Client: The target is an XRE family transcriptional regulator from Bacillota, possibly just one domain of it: MLRLRQERQQRGLTQVKLSGMTGIASTDISAIENGWKRPYPGWKKRIAKALGVYGPKADQLFEEIR

The starting binder is a nanobody: QVQLQESGGGTVQPGGSLKLSCSAAPEPGFRIVYMGWFRQAPGQEREFVAGIDVDNGSTYYADSVKGRFTISRDNAMNAVYLQMNSVKAEDTAVYYCAALVVPSGGSYDDYSQYWGQGTQVTVSS

Modelled complex:
Amino acid sequence: MLRLRQERQQRGLTQVKLSGMTGIASTDISAIENGWKRPYPGWKKRIAKALGVYGPKADQLFEEIR
Amino acid sequence: QVQLQESGGGTVQPGGSLKLSCSAAPEPGFRIVYMGWFRQAPGQEREFVAGIDVDNGSTYYADSVKGRFTISRDNAMNAVYLQMNSVKAEDTAVYYCAALVVPSGGSYDDYSQYWGQGTQVTVSS
């Protein structure tokens, strides 16, 4: 599971809601969270900003956790 | 909601080739949005290998398999194939077909990921 999924869920956000906040399709957010693709650098910034995550923690969003 | 069936696994020599197949049987009212393969070697975490975005046909590969593996899809048969060329010992793993699925007529908060039972690929001289 990607840390992004945990951080999004902790904030009570659905993938559809995060999609609206970032302009990234909900299918692509789901694909990123489920390991099908890596986000573009611009997408990483938009997702991190939408979650209020900055600095080293922003990069950690896209790491797997157990 | 989706049944996945893999086939084509087996033993292959280093440098050889093998082709994996996966068929999908989604239940009515569900559609597949991504389909492809992940793999898991003993003592390792399951890792992405290759996938296809069903809507636009874009393909994605793990760096470790780029240039050696090719994913393809048969839309009419709800099937994907993994052509494995120039195989190496580190390709030895159980290969799982996977699908990312969404309800066709509804909006759901999270997409669902489905897995096949896996097919063993062993690279051995």
């Amino acid at each position: 599971m990607l840390r992004l999924r945990q951080e999004r869920q902790q904030r009570g956000l659905t993938q559809v809601k995060l999609s609206g906040m970032t302009g990234i399709a909900s299918t692509d957010i789901s694909a990123i969270e489920n390991g099908w693709k890596r986000p573009y650098p611009g997408w990483k910034k938009r997702i991190a900003k939408a979650l209020g995550v900055y600095g080293p923690k922003a990069d950690q969003l896209f790491e797997e956790i157990r | 909601q989706v049944q996945l069936q893999e086939s084509g696994g087996g033993t292959v020599q280093p440098g050889g080739s093998l082709k994996l197949s996966c068929s999908a049987a989604p239940e009515p009212g569900f559609r597949i949005v991504y389909m492809g393969w992940f793999r898991q070697a003993p003592g390792q975490e399951r890792e992405f290998v290759a996938g296809i975005d069903v809507d636009n046909g874009s393909t994605y590969y793990a760096d470790s398999v780029k240039g050696r593996f090719t994913i393809s899809r048969d839309n009419a048969m709800n099937a994907v194939y993994l052509q494995m060329n120039s195989v190496k010992a580190e390709d030895t793993a159980v290969y799982y077909c996977a699908a990312l699925v969404v309800p066709s007529g509804g909006s759901y908060d999270d997409y669902s990921q489905y897995w096949g039972q896996g097919t063993q690929v062993t690279v051995s001289s």

Where does it sit?

Consultant: On a largely helical surface including the target's Gln15, Ser26, Thr27 and Ser30, plus a loop carrying Trp36 and Lys37. Numbering is sequential along each chain, without an antibody scheme. The structures, and every verdict on binding, are computed rather than measured.

Client: In CDR3, Ala98 rests against target Trp36, while Tyr111 hydrogen-bonds to target Gln15, Ser26 and Thr27. Could you check whether serine in place of Ala98, with arginine in place of Tyr111, makes a stronger partner?

Consultant: No, a far weaker one is predicted, with no reliable placement. Losing the tyrosine's bonds is a plausible cause, though the serine may contribute.

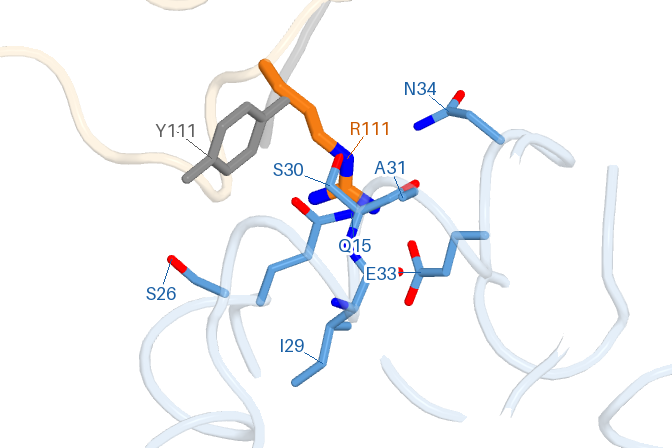
Arginine (orange) in place of Tyr111 (gray), overlaid on the parent's pose near target Gln15, Ser26 and Ser30 (blue). Here and below, any dashes link polar atoms that lie close in one sampled model; some don't hold up in repeat predictions, and the text doesn't count them.

Client: Gly36 in CDR1 grazes target Trp36; Asp109 in CDR3 touches target Thr14 and bonds backbone to backbone with Gln15. What is the net effect of valine in place of Gly36 and histidine in place of Asp109?

Consultant: A large predicted loss in binding. No convincing pose emerges, perhaps because one or both sites lack room.

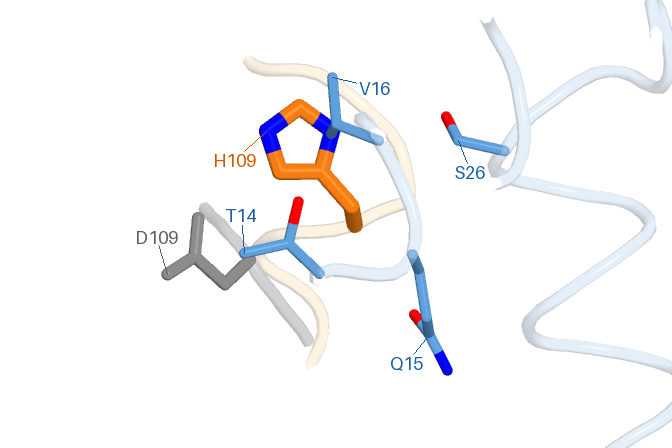
Histidine in place of Asp109, overlaid on the parent's pose near target Thr14, Gln15 and Val16.

Client: Tyr34 in CDR1 lies against target Ala31 and Trp36. Is leucine in place of Tyr34, with glycine in place of Asp109, a gain-of-binding mutant?

Consultant: Yes, it gains predicted binding and becomes the parent. Leu34 keeps the Trp36 contact, and Gly109 only brushes target Thr14 and Val16. Binder Asp110 gains a hydrogen bond to the target's Gln15 backbone, although some contacts with target Asn34 go. Glycine's flexibility may let CDR3 settle, but either substitution could be responsible.

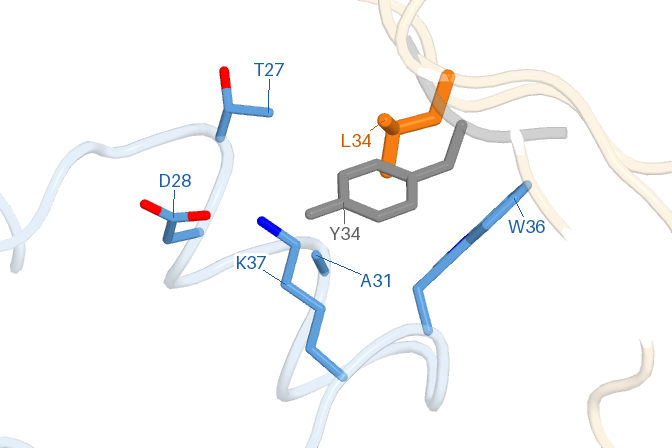
Leucine in place of Tyr34, near target Ala31 and Trp36.

Client: Val33 in CDR1 now skims target Thr27. Does leucine in place of Val33, with aspartate back in place of Gly109, improve recognition?

Consultant: No, modelled recognition worsens greatly. Leu33 presses against Thr27 and Asp109 regains its old contacts, but binder Tyr111 loses its Thr27 hydrogen bond, which may outweigh them.

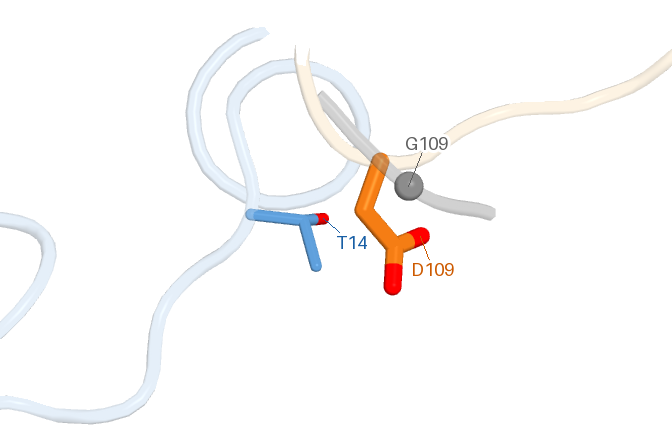
Aspartate in place of Gly109, near target Thr14.

Client: Binder Leu34 contacts target Trp36; Ser112 in CDR3 has no lasting contact. Would arginine in place of Leu34 and leucine in place of Ser112 give a stronger partner?

Consultant: No, a much weaker one is expected. Arg34 still reaches Trp36, but binder Tyr60 loses its packing with target Lys37, and the Tyr111 bond to Thr27 goes again. Positive charge near Lys37 may be unwelcome.

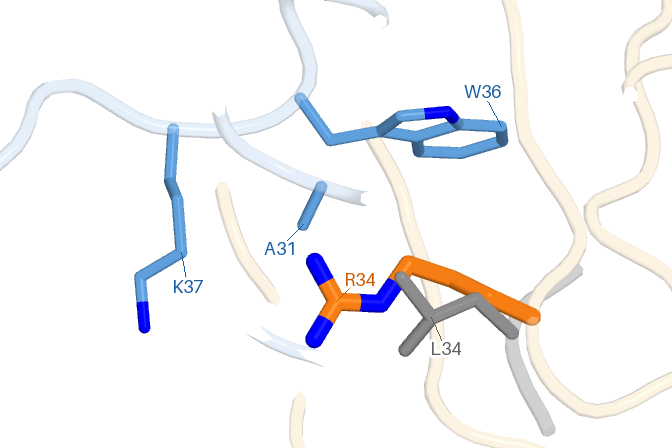
Arginine in place of Leu34, near target Ala31, Trp36 and Lys37.

Client: Gly51 in CDR2 just reaches target Trp36; Tyr108 in CDR3 makes no consistent contact. What is the net effect of leucine in place of Gly51 and isoleucine in place of Tyr108?

Consultant: A net loss in computed binding. Leu51 lies against target Trp36 and Lys37, and Ile108 brushes target Val16, so the contacts alone don't explain it.

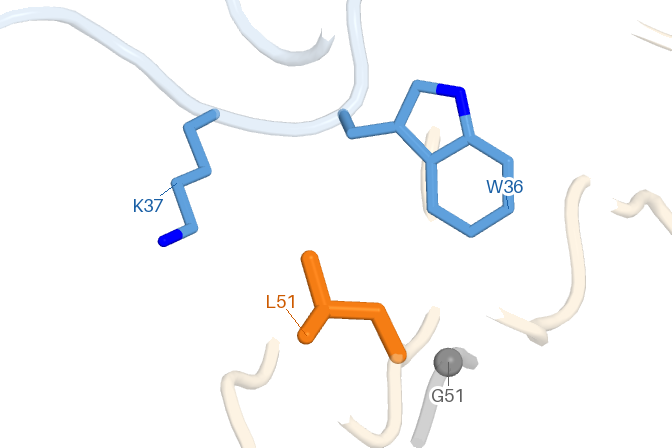
Leucine in place of Gly51, near target Trp36 and Lys37.

Client: In CDR3, Ser107 grazes target Val16, while Gln113 touches target Asn34 and hydrogen-bonds to Trp36. Should histidine in place of Ser107, with glutamate in place of Gln113, count as a gain?

Consultant: No, predicted binding falls sharply, leaving no dependable pose. Glutamate trades a neutral amide for a charge that may be costly to bury, though the histidine could also interfere.

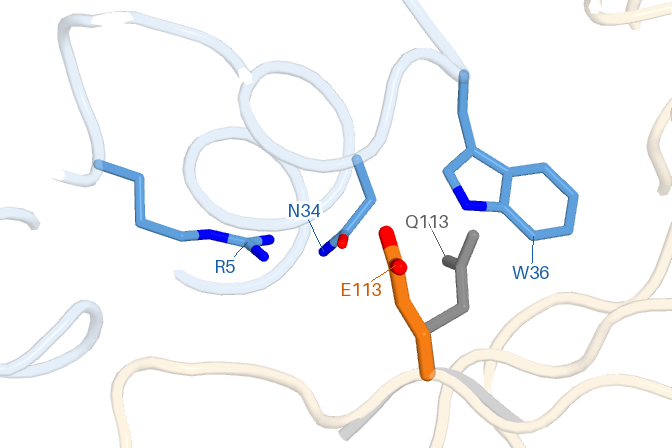
Glutamate in place of Gln113, overlaid on the parent's pose near target Asn34 and Trp36.

Client: Also in CDR3, Leu100 meets target Ser30, and Asp110 forms a salt bridge with target Arg8 besides bonding to Gln15. Do isoleucine in place of Leu100 and tyrosine in place of Asp110 improve recognition?

Consultant: No, predicted recognition is far worse, and the placement is uncertain. Tyrosine cannot supply the charge that pairs with Arg8, a likely cost.

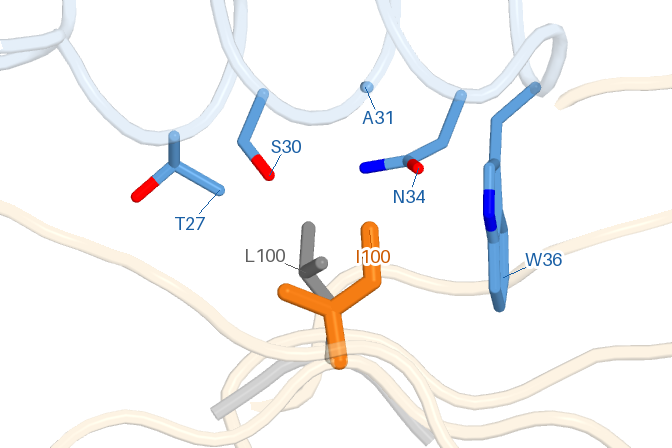
Isoleucine in place of Leu100, near target Ser30, Ala31 and Trp36.

Client: At those same positions, would valine in place of Leu100 and phenylalanine in place of Asp110 make a stronger partner?

Consultant: No, a far weaker one is predicted, again without a trustworthy pose. Both mutants remove the acid and put a beta-branched residue at 100, so these possible causes cannot be separated.

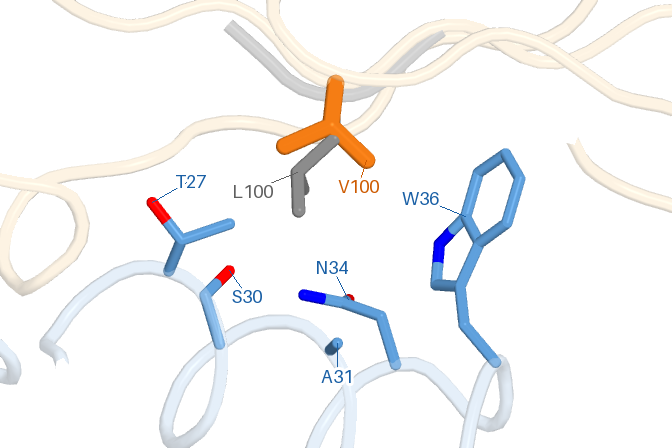
Valine in place of Leu100, overlaid on the parent's pose near target Ser30, Ala31 and Trp36.

Client: Binder Gly36 skims target Trp36, and binder Gly109 skims Thr14 and Val16. What is the net effect of glutamine in place of Gly36 and asparagine in place of Gly109?

Consultant: A large loss in modelled binding, with no settled pose. One or both glycines may provide space or backbone freedom that larger residues cannot.

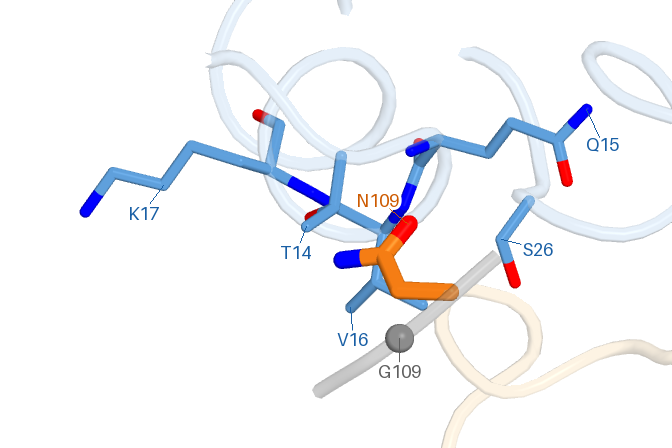
Asparagine in place of Gly109, overlaid on the parent's pose near target Thr14, Gln15 and Val16.

Client: Is threonine in place of the unengaged Tyr108, with tyrosine in place of that same Gly109, a gain-of-binding mutant?

Consultant: No, it loses predicted binding. Thr108 lightly touches target Thr14, while Tyr109 finds no steady partner, so the loop may give up flexibility for little return.

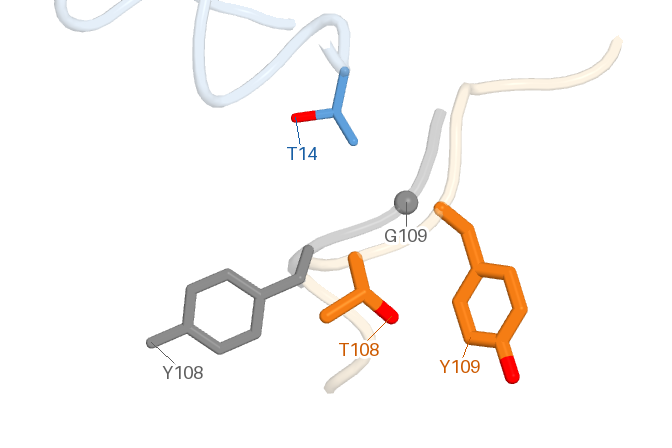
Tyrosine in place of Gly109 and threonine in place of Tyr108, near target Thr14.

Client: Asp55 and Ser58 in CDR2 make no sustained target contact. Do glycine in place of Asp55 and asparagine in place of Ser58 improve recognition?

Consultant: Yes, computed recognition improves, and this mutant becomes the parent. Neither new residue engages the target steadily, so the contacts offer no explanation.

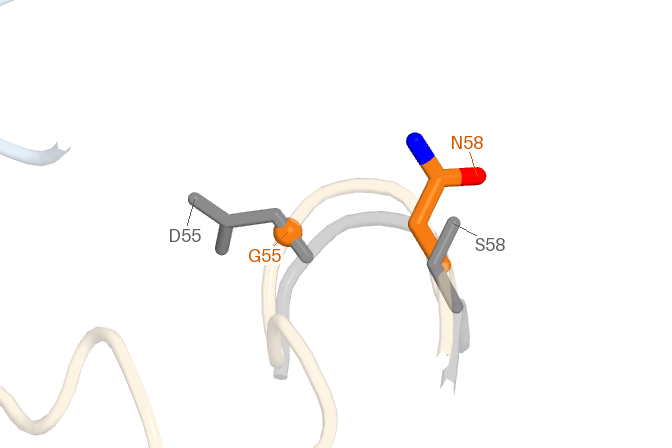
Glycine in place of Asp55 and asparagine in place of Ser58, with no target residue close enough to draw.

Client: Binder Leu34 and Gln113 both lie against target Trp36, the glutamine hydrogen-bonding to it. Could you check whether tryptophan in place of Leu34 and tyrosine in place of Gln113 give a stronger partner?

Consultant: A much weaker one is expected, with no credible pose. Two bulky rings may crowd Trp36, and the glutamine's bond is forfeited.

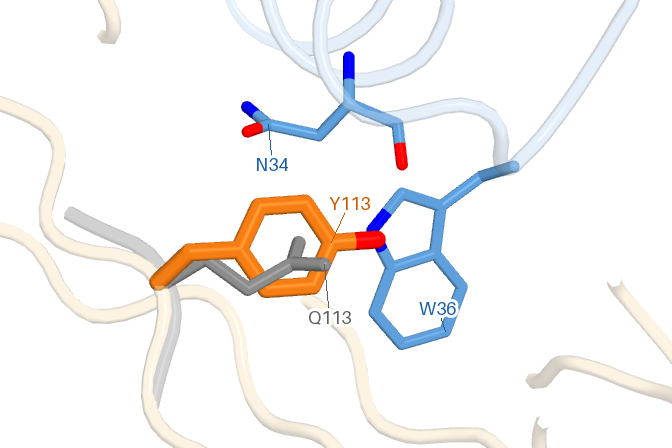
Tyrosine in place of Gln113, overlaid on the parent's pose near target Asn34 and Trp36.

Client: In CDR1, Gly29 has no regular contact and Met35 grazes target Trp36. What is the net effect of serine in place of Gly29 and leucine in place of Met35?

Consultant: No appreciable net effect is predicted, so the parent stays. Both positions remain peripheral. Binder Tyr108 gains contact with target Val16, and binder Gly109 gains backbone bonds to Gln15 and Val16, without evident benefit.

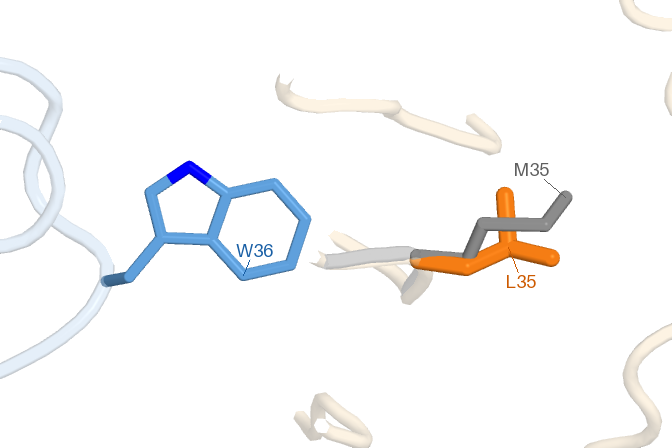
Leucine in place of Met35, near target Trp36.

Client: Binder Gly51 brushes target Trp36, and binder Tyr108 now brushes Thr14. Should aspartate in place of Gly51, with leucine in place of Tyr108, count as a gain?

Consultant: No, predicted binding drops heavily. Asp51 bonds to target Trp36 and Lys37 but approaches the like-charged target Asp28, while Leu108 meets target Val16. The pose shifts, and binder Asp110 loses its bridge to Arg8. The repulsion and lost contacts probably outweigh the new bonds.

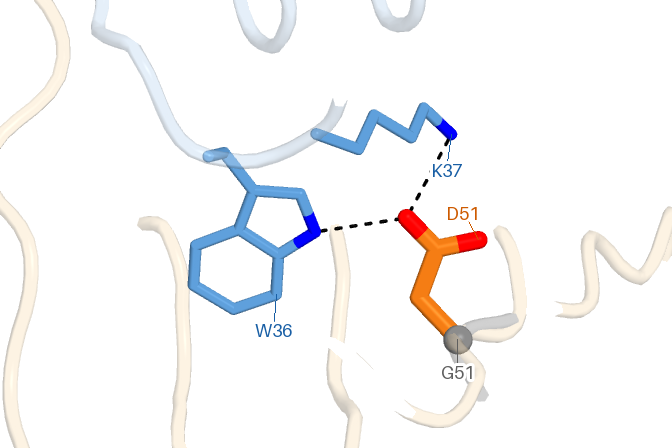
Aspartate in place of Gly51, with the parent overlaid on the new pose, near target Trp36 and Lys37.

Client: Binder Tyr111 still bonds to target Gln15, Ser26 and Thr27. Does tryptophan in place of Tyr111, with aspartate in place of the lightly engaged Tyr108, improve recognition?

Consultant: No, modelled recognition worsens greatly. Trp111 keeps the backbone bond to Gln15 and touches target Ser30, but the Ser26 and Thr27 bonds vanish. Asp108 only skims target Thr14 and Val16. The missing hydroxyl is a likely cause, though not an isolated one.

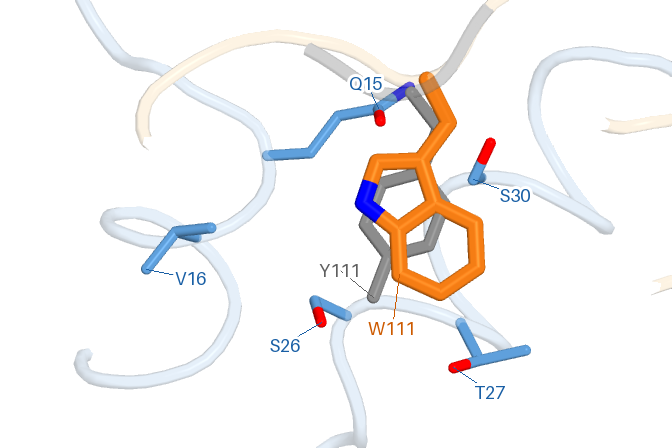
Tryptophan in place of Tyr111, near target Gln15, Ser26, Thr27 and Ser30.

Client: Which design comes out best?

Consultant: The one with leucine in place of Tyr34, glycine in place of both Asp55 and Asp109, and asparagine in place of Ser58. It is predicted to bind far better than the start, with moderate confidence in its interface.

Its sequence is: QVQLQESGGGTVQPGGSLKLSCSAAPEPGFRIVLMGWFRQAPGQEREFVAGIDVGNGNTYYADSVKGRFTISRDNAMNAVYLQMNSVKAEDTAVYYCAALVVPSGGSYGDYSQYWGQGTQVTVSS

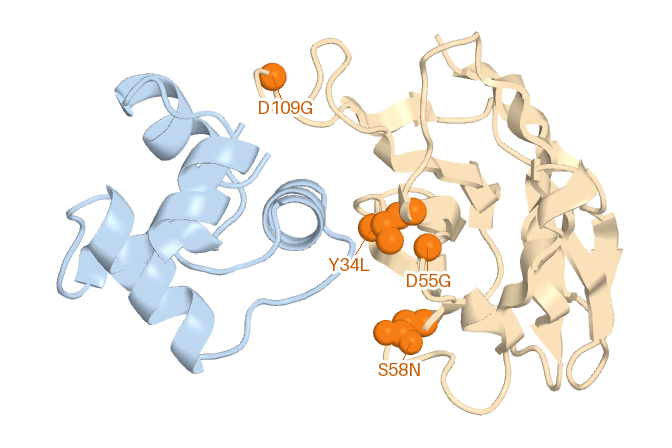
The final complex, target pale blue and binder pale orange, with side chains that differ from the start as orange spheres.

Client: What does this target want from a binder?

Consultant: The predictions favor surrounding target Trp36 with the binder's nonpolar Leu34, Phe38, Phe48, Ala98 and Leu100, plus a neutral amide at 113. They favor tyrosine at 111 for target Ser26 and Thr27, and an acid at 110 for target Arg8. Binder Glu45 pairs with target Arg66 and binder Tyr60 meets Lys37, though these and the phenylalanines are untested.

Because the substitutions come in pairs, single-position lessons remain inferences. On the binder, the predictions favor glycine at 36, 51 and 109, and disfavor arginine or tryptophan at 34, aromatics at 110, and new contacts bought at the expense of the bonds made by Asp110 and Tyr111.